Researcher: The starting design is a nanobody against a LysR family transcriptional regulator from Burkholderiales.

Target: MTTAPIPWHSRRYQRHGMLPQLVAFEAVVRLGSVTRAADALYMAQPTVSGHLRKLAEALGVRLFVMRGKHLVPTDAALALLTAANEVFDALDRCEQVLATLRGGTRADARLACRPDAIGAAGAA

Nanobody: EVQLQASGGGFVQPGGSLRLSCAASGYTLSIIDMGWFRQAPGKEREFVSAIYASSSGRTYYADSVKGRFTISRDNSKNTVYLQMNSLRAEDTATYYCAPWFRRYYDDSEASYYYWGQGTQVTVSS

Modelled complex:
């Protein structure tokens, strides 16, 4: 039977800690270094490396290659980054709604973080 | 080896126009949220414009360039463009293209690997 990847595998991955793995992954893509990503996330380096390994294994793709001293993302990693950003944006939007329902305290913190890029880009 | 290379800079008088290009070898730019950034001497690098990878092609602009600059993408040429019109002296900077990291609104932490050498834009009478 030649079909798309089994949905069970995708859902199992999602249930077993994908969000922390995506957070670590985004930081490594952005900073080009496990060490810098670990520092930025206040994590130990083995924790970041473990997240990357589990993420790559779950998706069945290679996410990084070394070029000199830099971890360089593959095309698969860059596609994943775009998807990760959509996930993070959705969670941020949801948090804004939730903060409104609670009386607004977290919304203030989120608004302070969002307006620079989103406000600058939103008028296009 | 993969690099994002901005080109198309030059000298122009106030009110003039330039079009910048961002090309890559080894990356498919159509699947990447891409941004334009600039850095004037002695200043921090700042966001200029961004374009989503999605089919919508949604675009974003810093307030200082809104209405004057237009970002666009030509997937057949694997290229992202920045059309800069009505240029002003304060637009003078080195311009860079890079993946856009939406949650981090400045580029001070992003890897030097993405930034390349950039392209100089000088607006002077």
């Amino acid at each position: 039977m030649t079909t798309a990847p089994i949905p069970w595998h995708s859902r199992r991955y999602q249930r077993h800690g994908m969000l922390p793995q995506l957070v670590a992954f985004e930081a490594v893509v952005r900073l080009g270094s496990v060490t810098r990503a670990a520092d930025a996330l206040y994590m130990a380096q083995p924790t970041v490396s473990g997240h990357l390994r589990k993420l790559a294994e779950a998706l069945g793709v290679r996410l990084f290659v070394m070029r000199g001293k830099h971890l360089v993302p593959t095309d698969a990693a860059l596609a994943l980054l775009t998807a990760a950003n959509e996930v993070f944006d959705a969670l941020d939007r949801c948090e804004q709604v939730l903060a409104t329902l609670r009386g607004g305290t977290r919304a203030d913190a989120r608004l302070a973080c969002r307006p620079d890029a989103i406000g600058a880009a939103g008028a296009a | 080896e993969v690099q994002l290379q901005a080109s198309g800079g030059g000298f122009v008088q106030p009110g003039g126009s330039l079009r910048l290009s961002c090309a890559a070898s080894g990356y498919t730019l159509s699947i990447i949220d891409m941004g334009w950034f600039r850095q004037a001497p002695g200043k921090e690098r700042e966001f200029v414009s961004a374009i989503y990878a999605s089919s919508s092609g949604r675009t974003y602009y810093a307030d200082s360039v809104k209405g004057r600059f237009t970002i666009s993408r030509d997937n057949s040429k694997n290229t992202v463009y920045l059309q800069m019109n009505s240029l002003r002296a304060e637009d003078t900077a080195t311009y860079y293209c890079a993946p856009w990291f939406r949650r981090y609104y400045d580029d001070s932490e992003a890897s030097y690997y993405y930034w390349g050498q950039g392209t100089q834009v000088t607006v002077s009478s």

How does it sit?

Modeller: Numbering each chain sequentially, CDR1 lies against target Asp75, Leu78 and Thr82. CDR3 covers target Val29 and Arg30 and reaches the acidic Glu86 and Asp89. Every structure and effect on binding here is computed, not measured.

Researcher: What does G26N+Y104W do?

Modeller: It scores below the start. Binder Gly26 only grazes the target, whereas Tyr104 rests against target Glu26 and hydrogen-bonds to Arg30. Tryptophan is bulkier and lacks the hydroxyl, but the mutant has no reliable pose, and either mutation could be responsible.

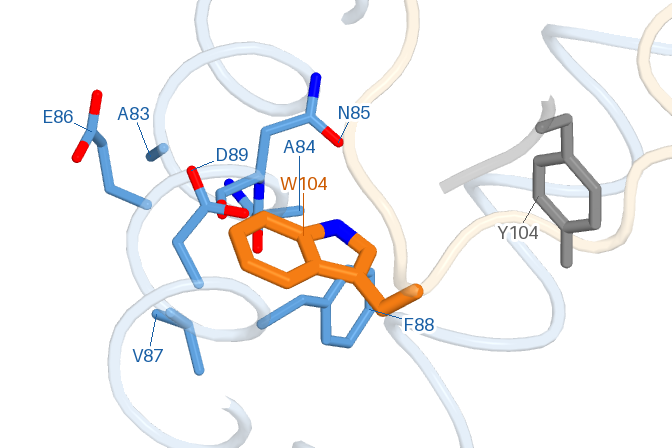
Y104W overlaid on the earlier pose, with the old side chain gray, the new orange, and target Ala83 to Asp89 blue. Throughout, dashed lines are the polar contacts of just the one model drawn; a bond that most other predictions lack is treated as absent in the text.

Researcher: And Y27N+Y114G?

Modeller: This is a poorer predicted binder than the start. Both binder tyrosines hydrogen-bond to target backbone, Tyr27 at Pro73 and Tyr114 at Val29, while covering nonpolar side chains. Losing both rings probably strips that cover, though the new pose is uncertain.

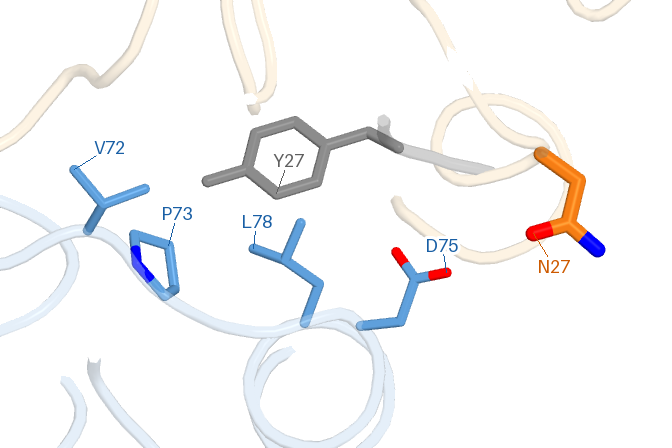
Y27N on the earlier pose, with target Val72, Pro73, Asp75 and Leu78.

Researcher: What about T28S+F101T?

Modeller: The pair is predicted to be harmful. Binder Thr28 hydrogen-bonds to target Asp75, and Phe101 nestles against target Val29, Arg30 and Leu81. Serine keeps a hydroxyl, but threonine may be too small to replace the ring. No dependable pose settles it.

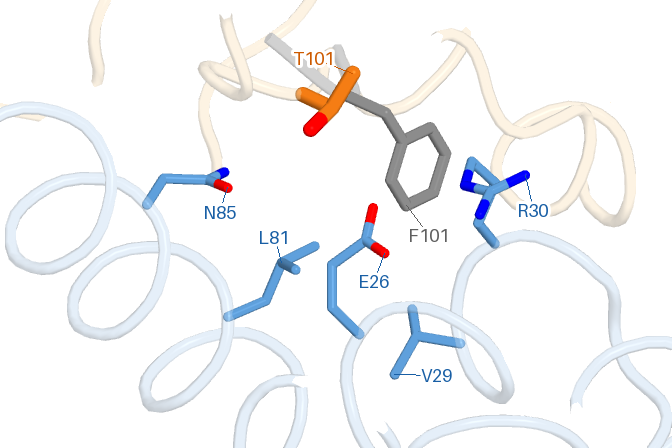
F101T on the earlier pose, with target Val29, Arg30 and Leu81.

Researcher: How does Y52R+A110I fare?

Modeller: It scores level with the start, which stays the running best. In CDR2, Arg52 turns a glancing contact into salt bridges with target Glu86 and Asp89, while binder Ile110 settles against target Arg30. Losses elsewhere, including binder Arg102's bridge to Glu86, may cancel those gains.

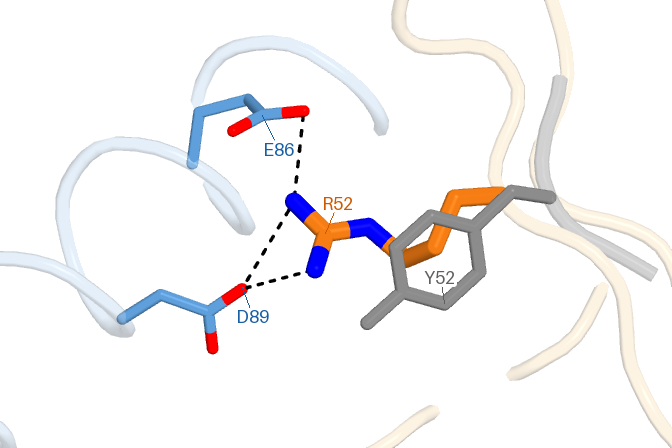
Y52R with target Glu86 and Asp89.

Researcher: And G26H alone?

Modeller: It is predicted to be harmless, but brings no gain and is dropped. The pose shifts, yet histidine, like glycine, merely brushes target Asp75.

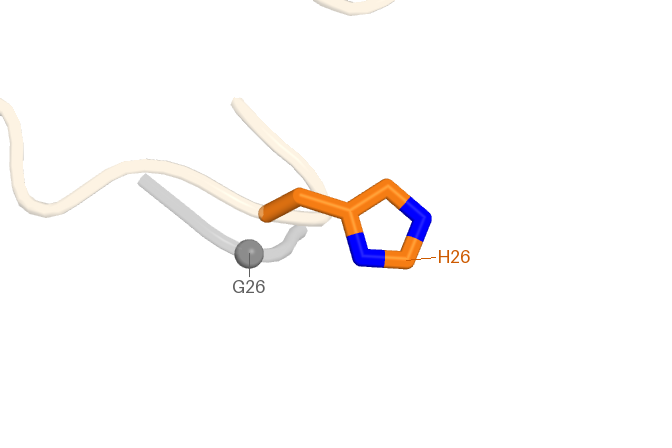
G26H, with no target residue near enough to draw.

Researcher: What happens with F101G+R103W?

Modeller: The mutant scores below the start and cannot be placed reliably. Glycine removes the ring lying on target Val29, Arg30 and Leu81, while tryptophan replaces an arginine resting on target Phe88, removing positive charge near an acidic stretch. Either could matter.

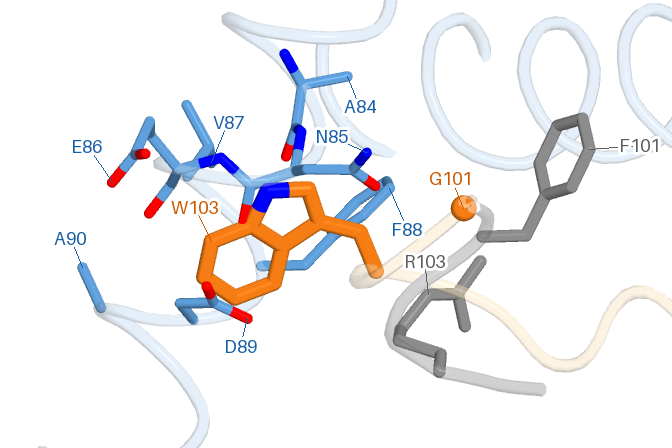
R103W and F101G on the earlier pose, with target Ala84 to Ala90.

Researcher: And I31L+Y105F?

Modeller: This is a far better predicted binder and becomes the running best. Binder Leu31 keeps the backbone hydrogen bond to target Thr82 and the contact with Asp75, but leans on Leu78 instead of Ala79. Binder residue 105 loses a faint contact with target Ile118. As the pose shifts, binder Val2 and Ile32 reach target Val72 and Leu81 respectively, although some hydrogen bonds go. Leucine's different branching may seat CDR1 better, but neither mutation is tested alone.

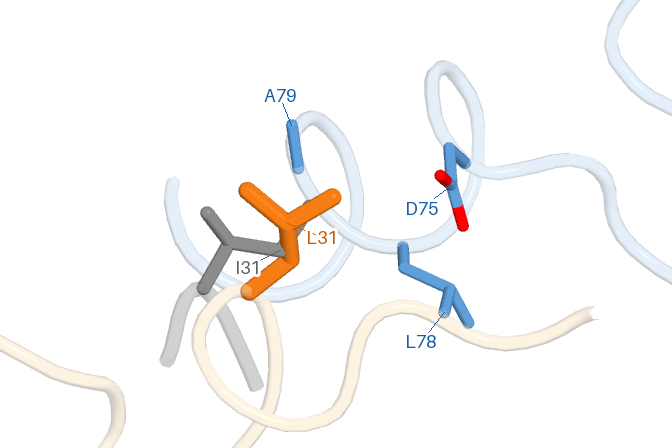
I31L with target Asp75, Leu78 and Ala79.

Researcher: What does L31G+Y114K do from there?

Modeller: It scores far below the running best, with no trustworthy pose. Glycine deletes the side chain touching target Asp75 and Leu78, and lysine puts a charge where tyrosine covers target Val29 and Pro73. Both plausibly cost nonpolar packing.

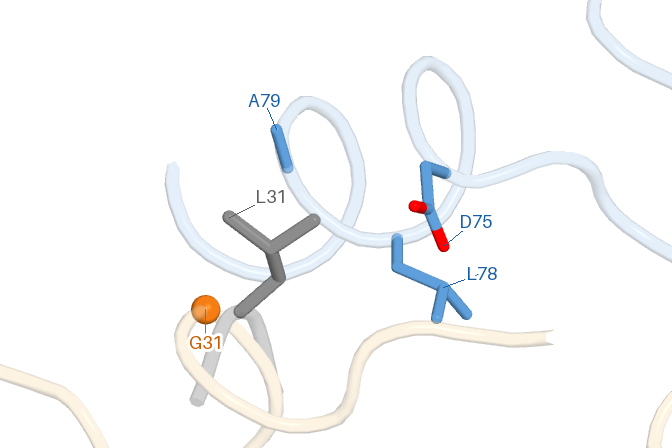
L31G on the earlier pose, with target Asp75, Leu78 and Ala79.

Researcher: And A110I by itself?

Modeller: It is predicted to be helpful and is carried forward. Its own contacts do not explain why: alanine rests on target Arg30, while isoleucine only skims target Arg30 and Leu31. However, binder Glu109 and Ser111 gain backbone hydrogen bonds with Arg30, so the branched residue may favor a suitable loop shape.

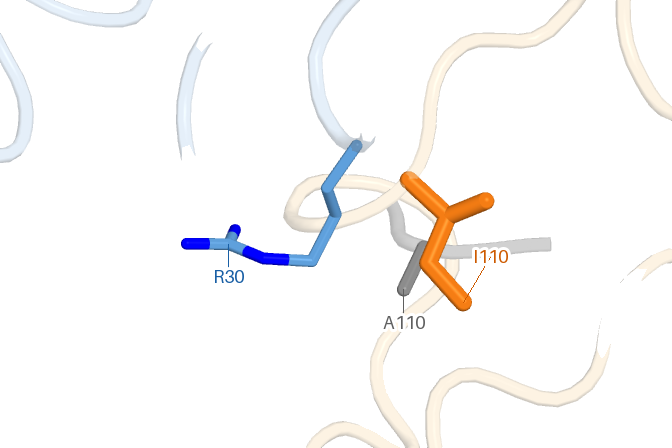
A110I with target Arg30, the old binder laid onto the new pose.

Researcher: How about G26S+E109Y?

Modeller: That makes a poorer predicted binder. Binder Tyr109 keeps the backbone hydrogen bond to target Arg30 but loses glutamate's salt bridge, and binder residue 26 goes from faint contacts to nothing steady. The missing charge pair is a plausible cause, though not isolated.

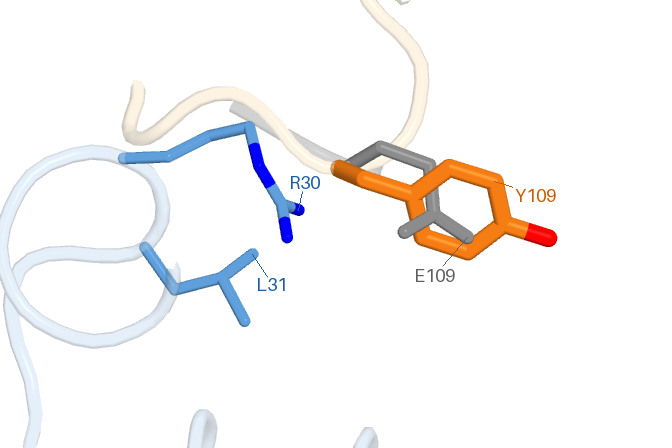
E109Y with target Arg30 and Leu31.

Researcher: And Y27L+Y112E?

Modeller: The prediction is about unchanged, so neither is kept. Binder Tyr112 hardly reaches target His70, whereas Glu112 forms a salt bridge with target Arg36. Binder Leu27 holds target Leu78 but lets go of Val72 and Pro73, and binder Arg103 loses its bridge to target Asp92. Gains and losses may balance.

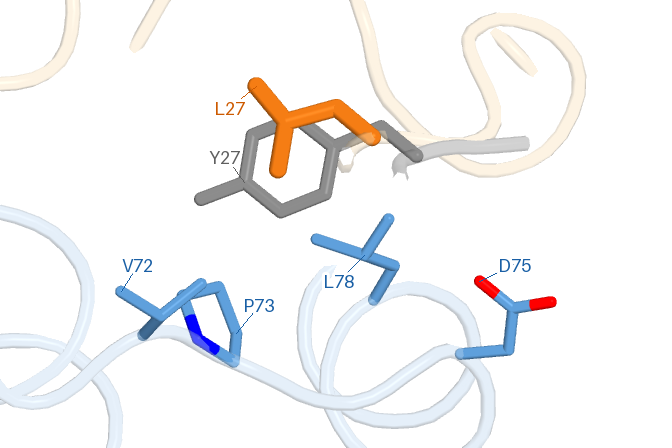
Y27L with target Val72, Pro73, Asp75 and Leu78.

Researcher: What about Y27T+Y52L?

Modeller: These are predicted to be very harmful. Binder Thr27 gives up tyrosine's packing against target Val72, Pro73 and Leu78, and the pose shifts. Binder residue 52 has no stable contact before or after, which points toward position 27, although an indirect effect through CDR2 remains possible.

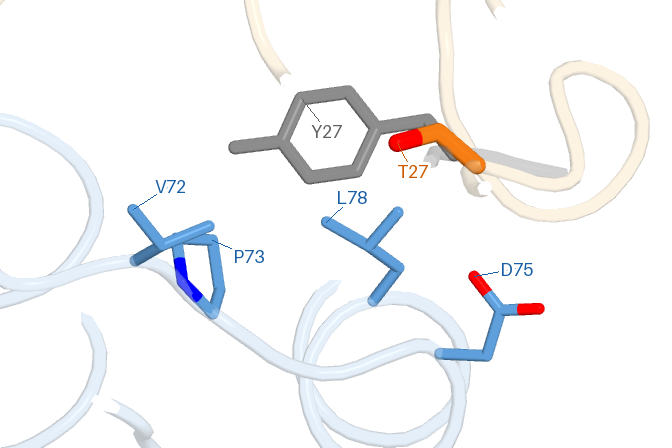
Y27T with target Val72, Pro73, Asp75 and Leu78.

Researcher: And A53L?

Modeller: It scores far below the running best. Both side chains touch target Thr82, but with leucine, binder Leu31 and Ile32 lose target Leu78 and Leu81, despite new contacts elsewhere. The extra bulk in CDR2 probably pries CDR1 off the helix.

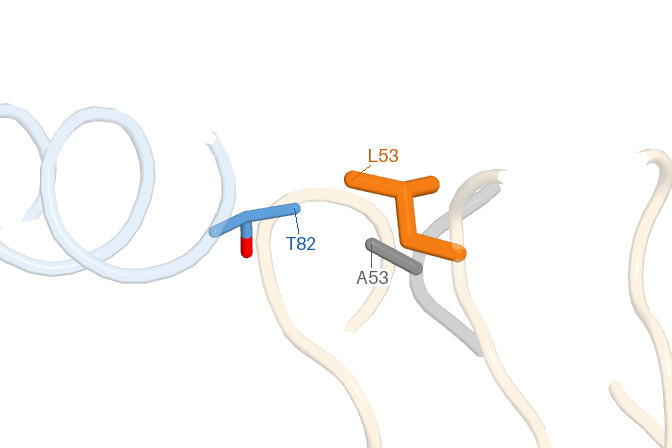
A53L with target Thr82.

Researcher: What does Y112E+Y113Q give?

Modeller: A better predicted binder, and the new running best. Binder Glu112 pairs with target Arg36 and lies against His70. Gln113 keeps tyrosine's contact with His70 and adds a hydrogen bond to the backbone of target Leu71. Polar groups seem to suit this charged, strand-side patch, though the two mutations cannot be credited separately.

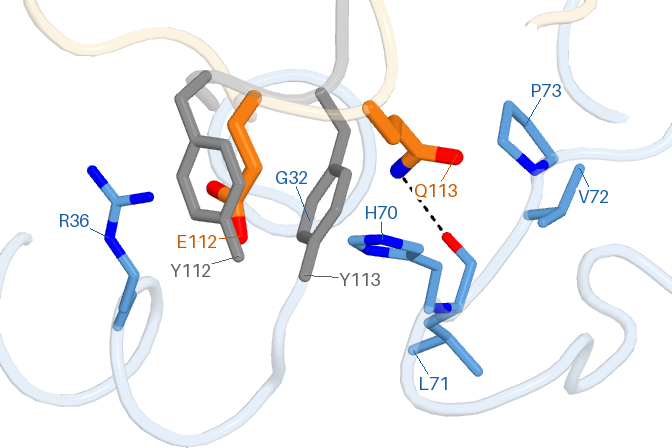
Y112E and Y113Q with target Gly32, Arg36 and His70 to Pro73.

Researcher: And F101R+R102Y?

Modeller: It is a far poorer predicted binder. Binder Arg101 abandons phenylalanine's site at target Val29, Arg30 and Leu81 for Asn85 and Asp89. Tyr102 loses arginine's bridge to Asp89, and binder Arg103 loses its bridges to target Asp89 and Asp92. Arg101's new salt bridge apparently cannot compensate.

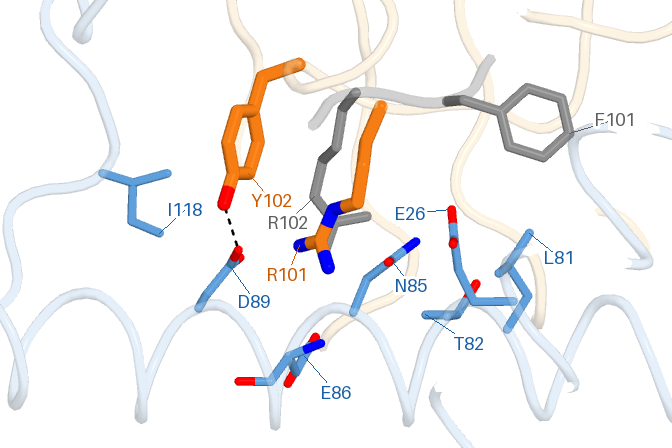
F101R and R102Y with target residues including Leu81, Asn85 and Asp89.

Researcher: Which design is best overall?

Modeller: The one carrying I31L+Y105F+A110I+Y112E+Y113Q, a far better predicted binder than the start, with a confidently modelled interface.

Its sequence: EVQLQASGGGFVQPGGSLRLSCAASGYTLSLIDMGWFRQAPGKEREFVSAIYASSSGRTYYADSVKGRFTISRDNSKNTVYLQMNSLRAEDTATYYCAPWFRRYFDDSEISEQYWGQGTQVTVSS

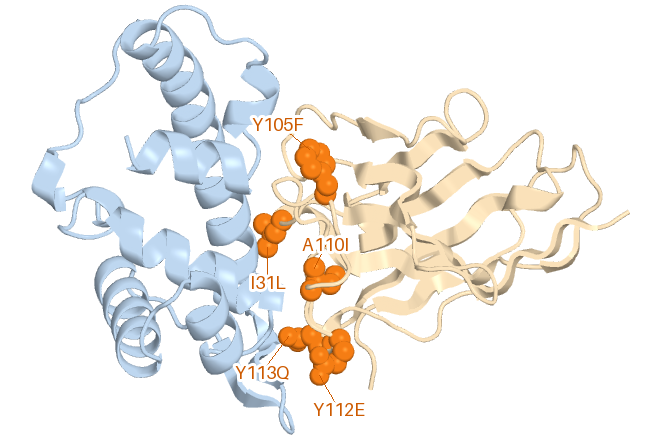
The final complex, target pale blue and binder pale orange, with side chains that differ from the start as orange spheres.

Researcher: What does this target want from a binder?

Modeller: The predictions favor nonpolar cover at the center: binder Tyr27, Leu31 and Ile32 around target Leu78, and Phe101 against target Val29, Arg30 and Leu81. Hydrogen bonds surround it, from binder Thr28 to target Asp75, Tyr104 to target Glu26 and Arg30, and Ser111, Gln113 and Tyr114 to target backbone, with binder Ile110 perhaps shaping the loop.

They also favor matched charges: binder Arg102 and Arg103 facing the target's Asp89 and Asp92 patch, and glutamates at 109 and 112 near target Arg30 and Arg36. They disfavor bulk at binder position 53 and, judging from paired mutations, small residues at 27, 31, 101 or 114, or positive charge at the last two. An added salt bridge offers no assured predicted gain when existing contacts are lost along with it.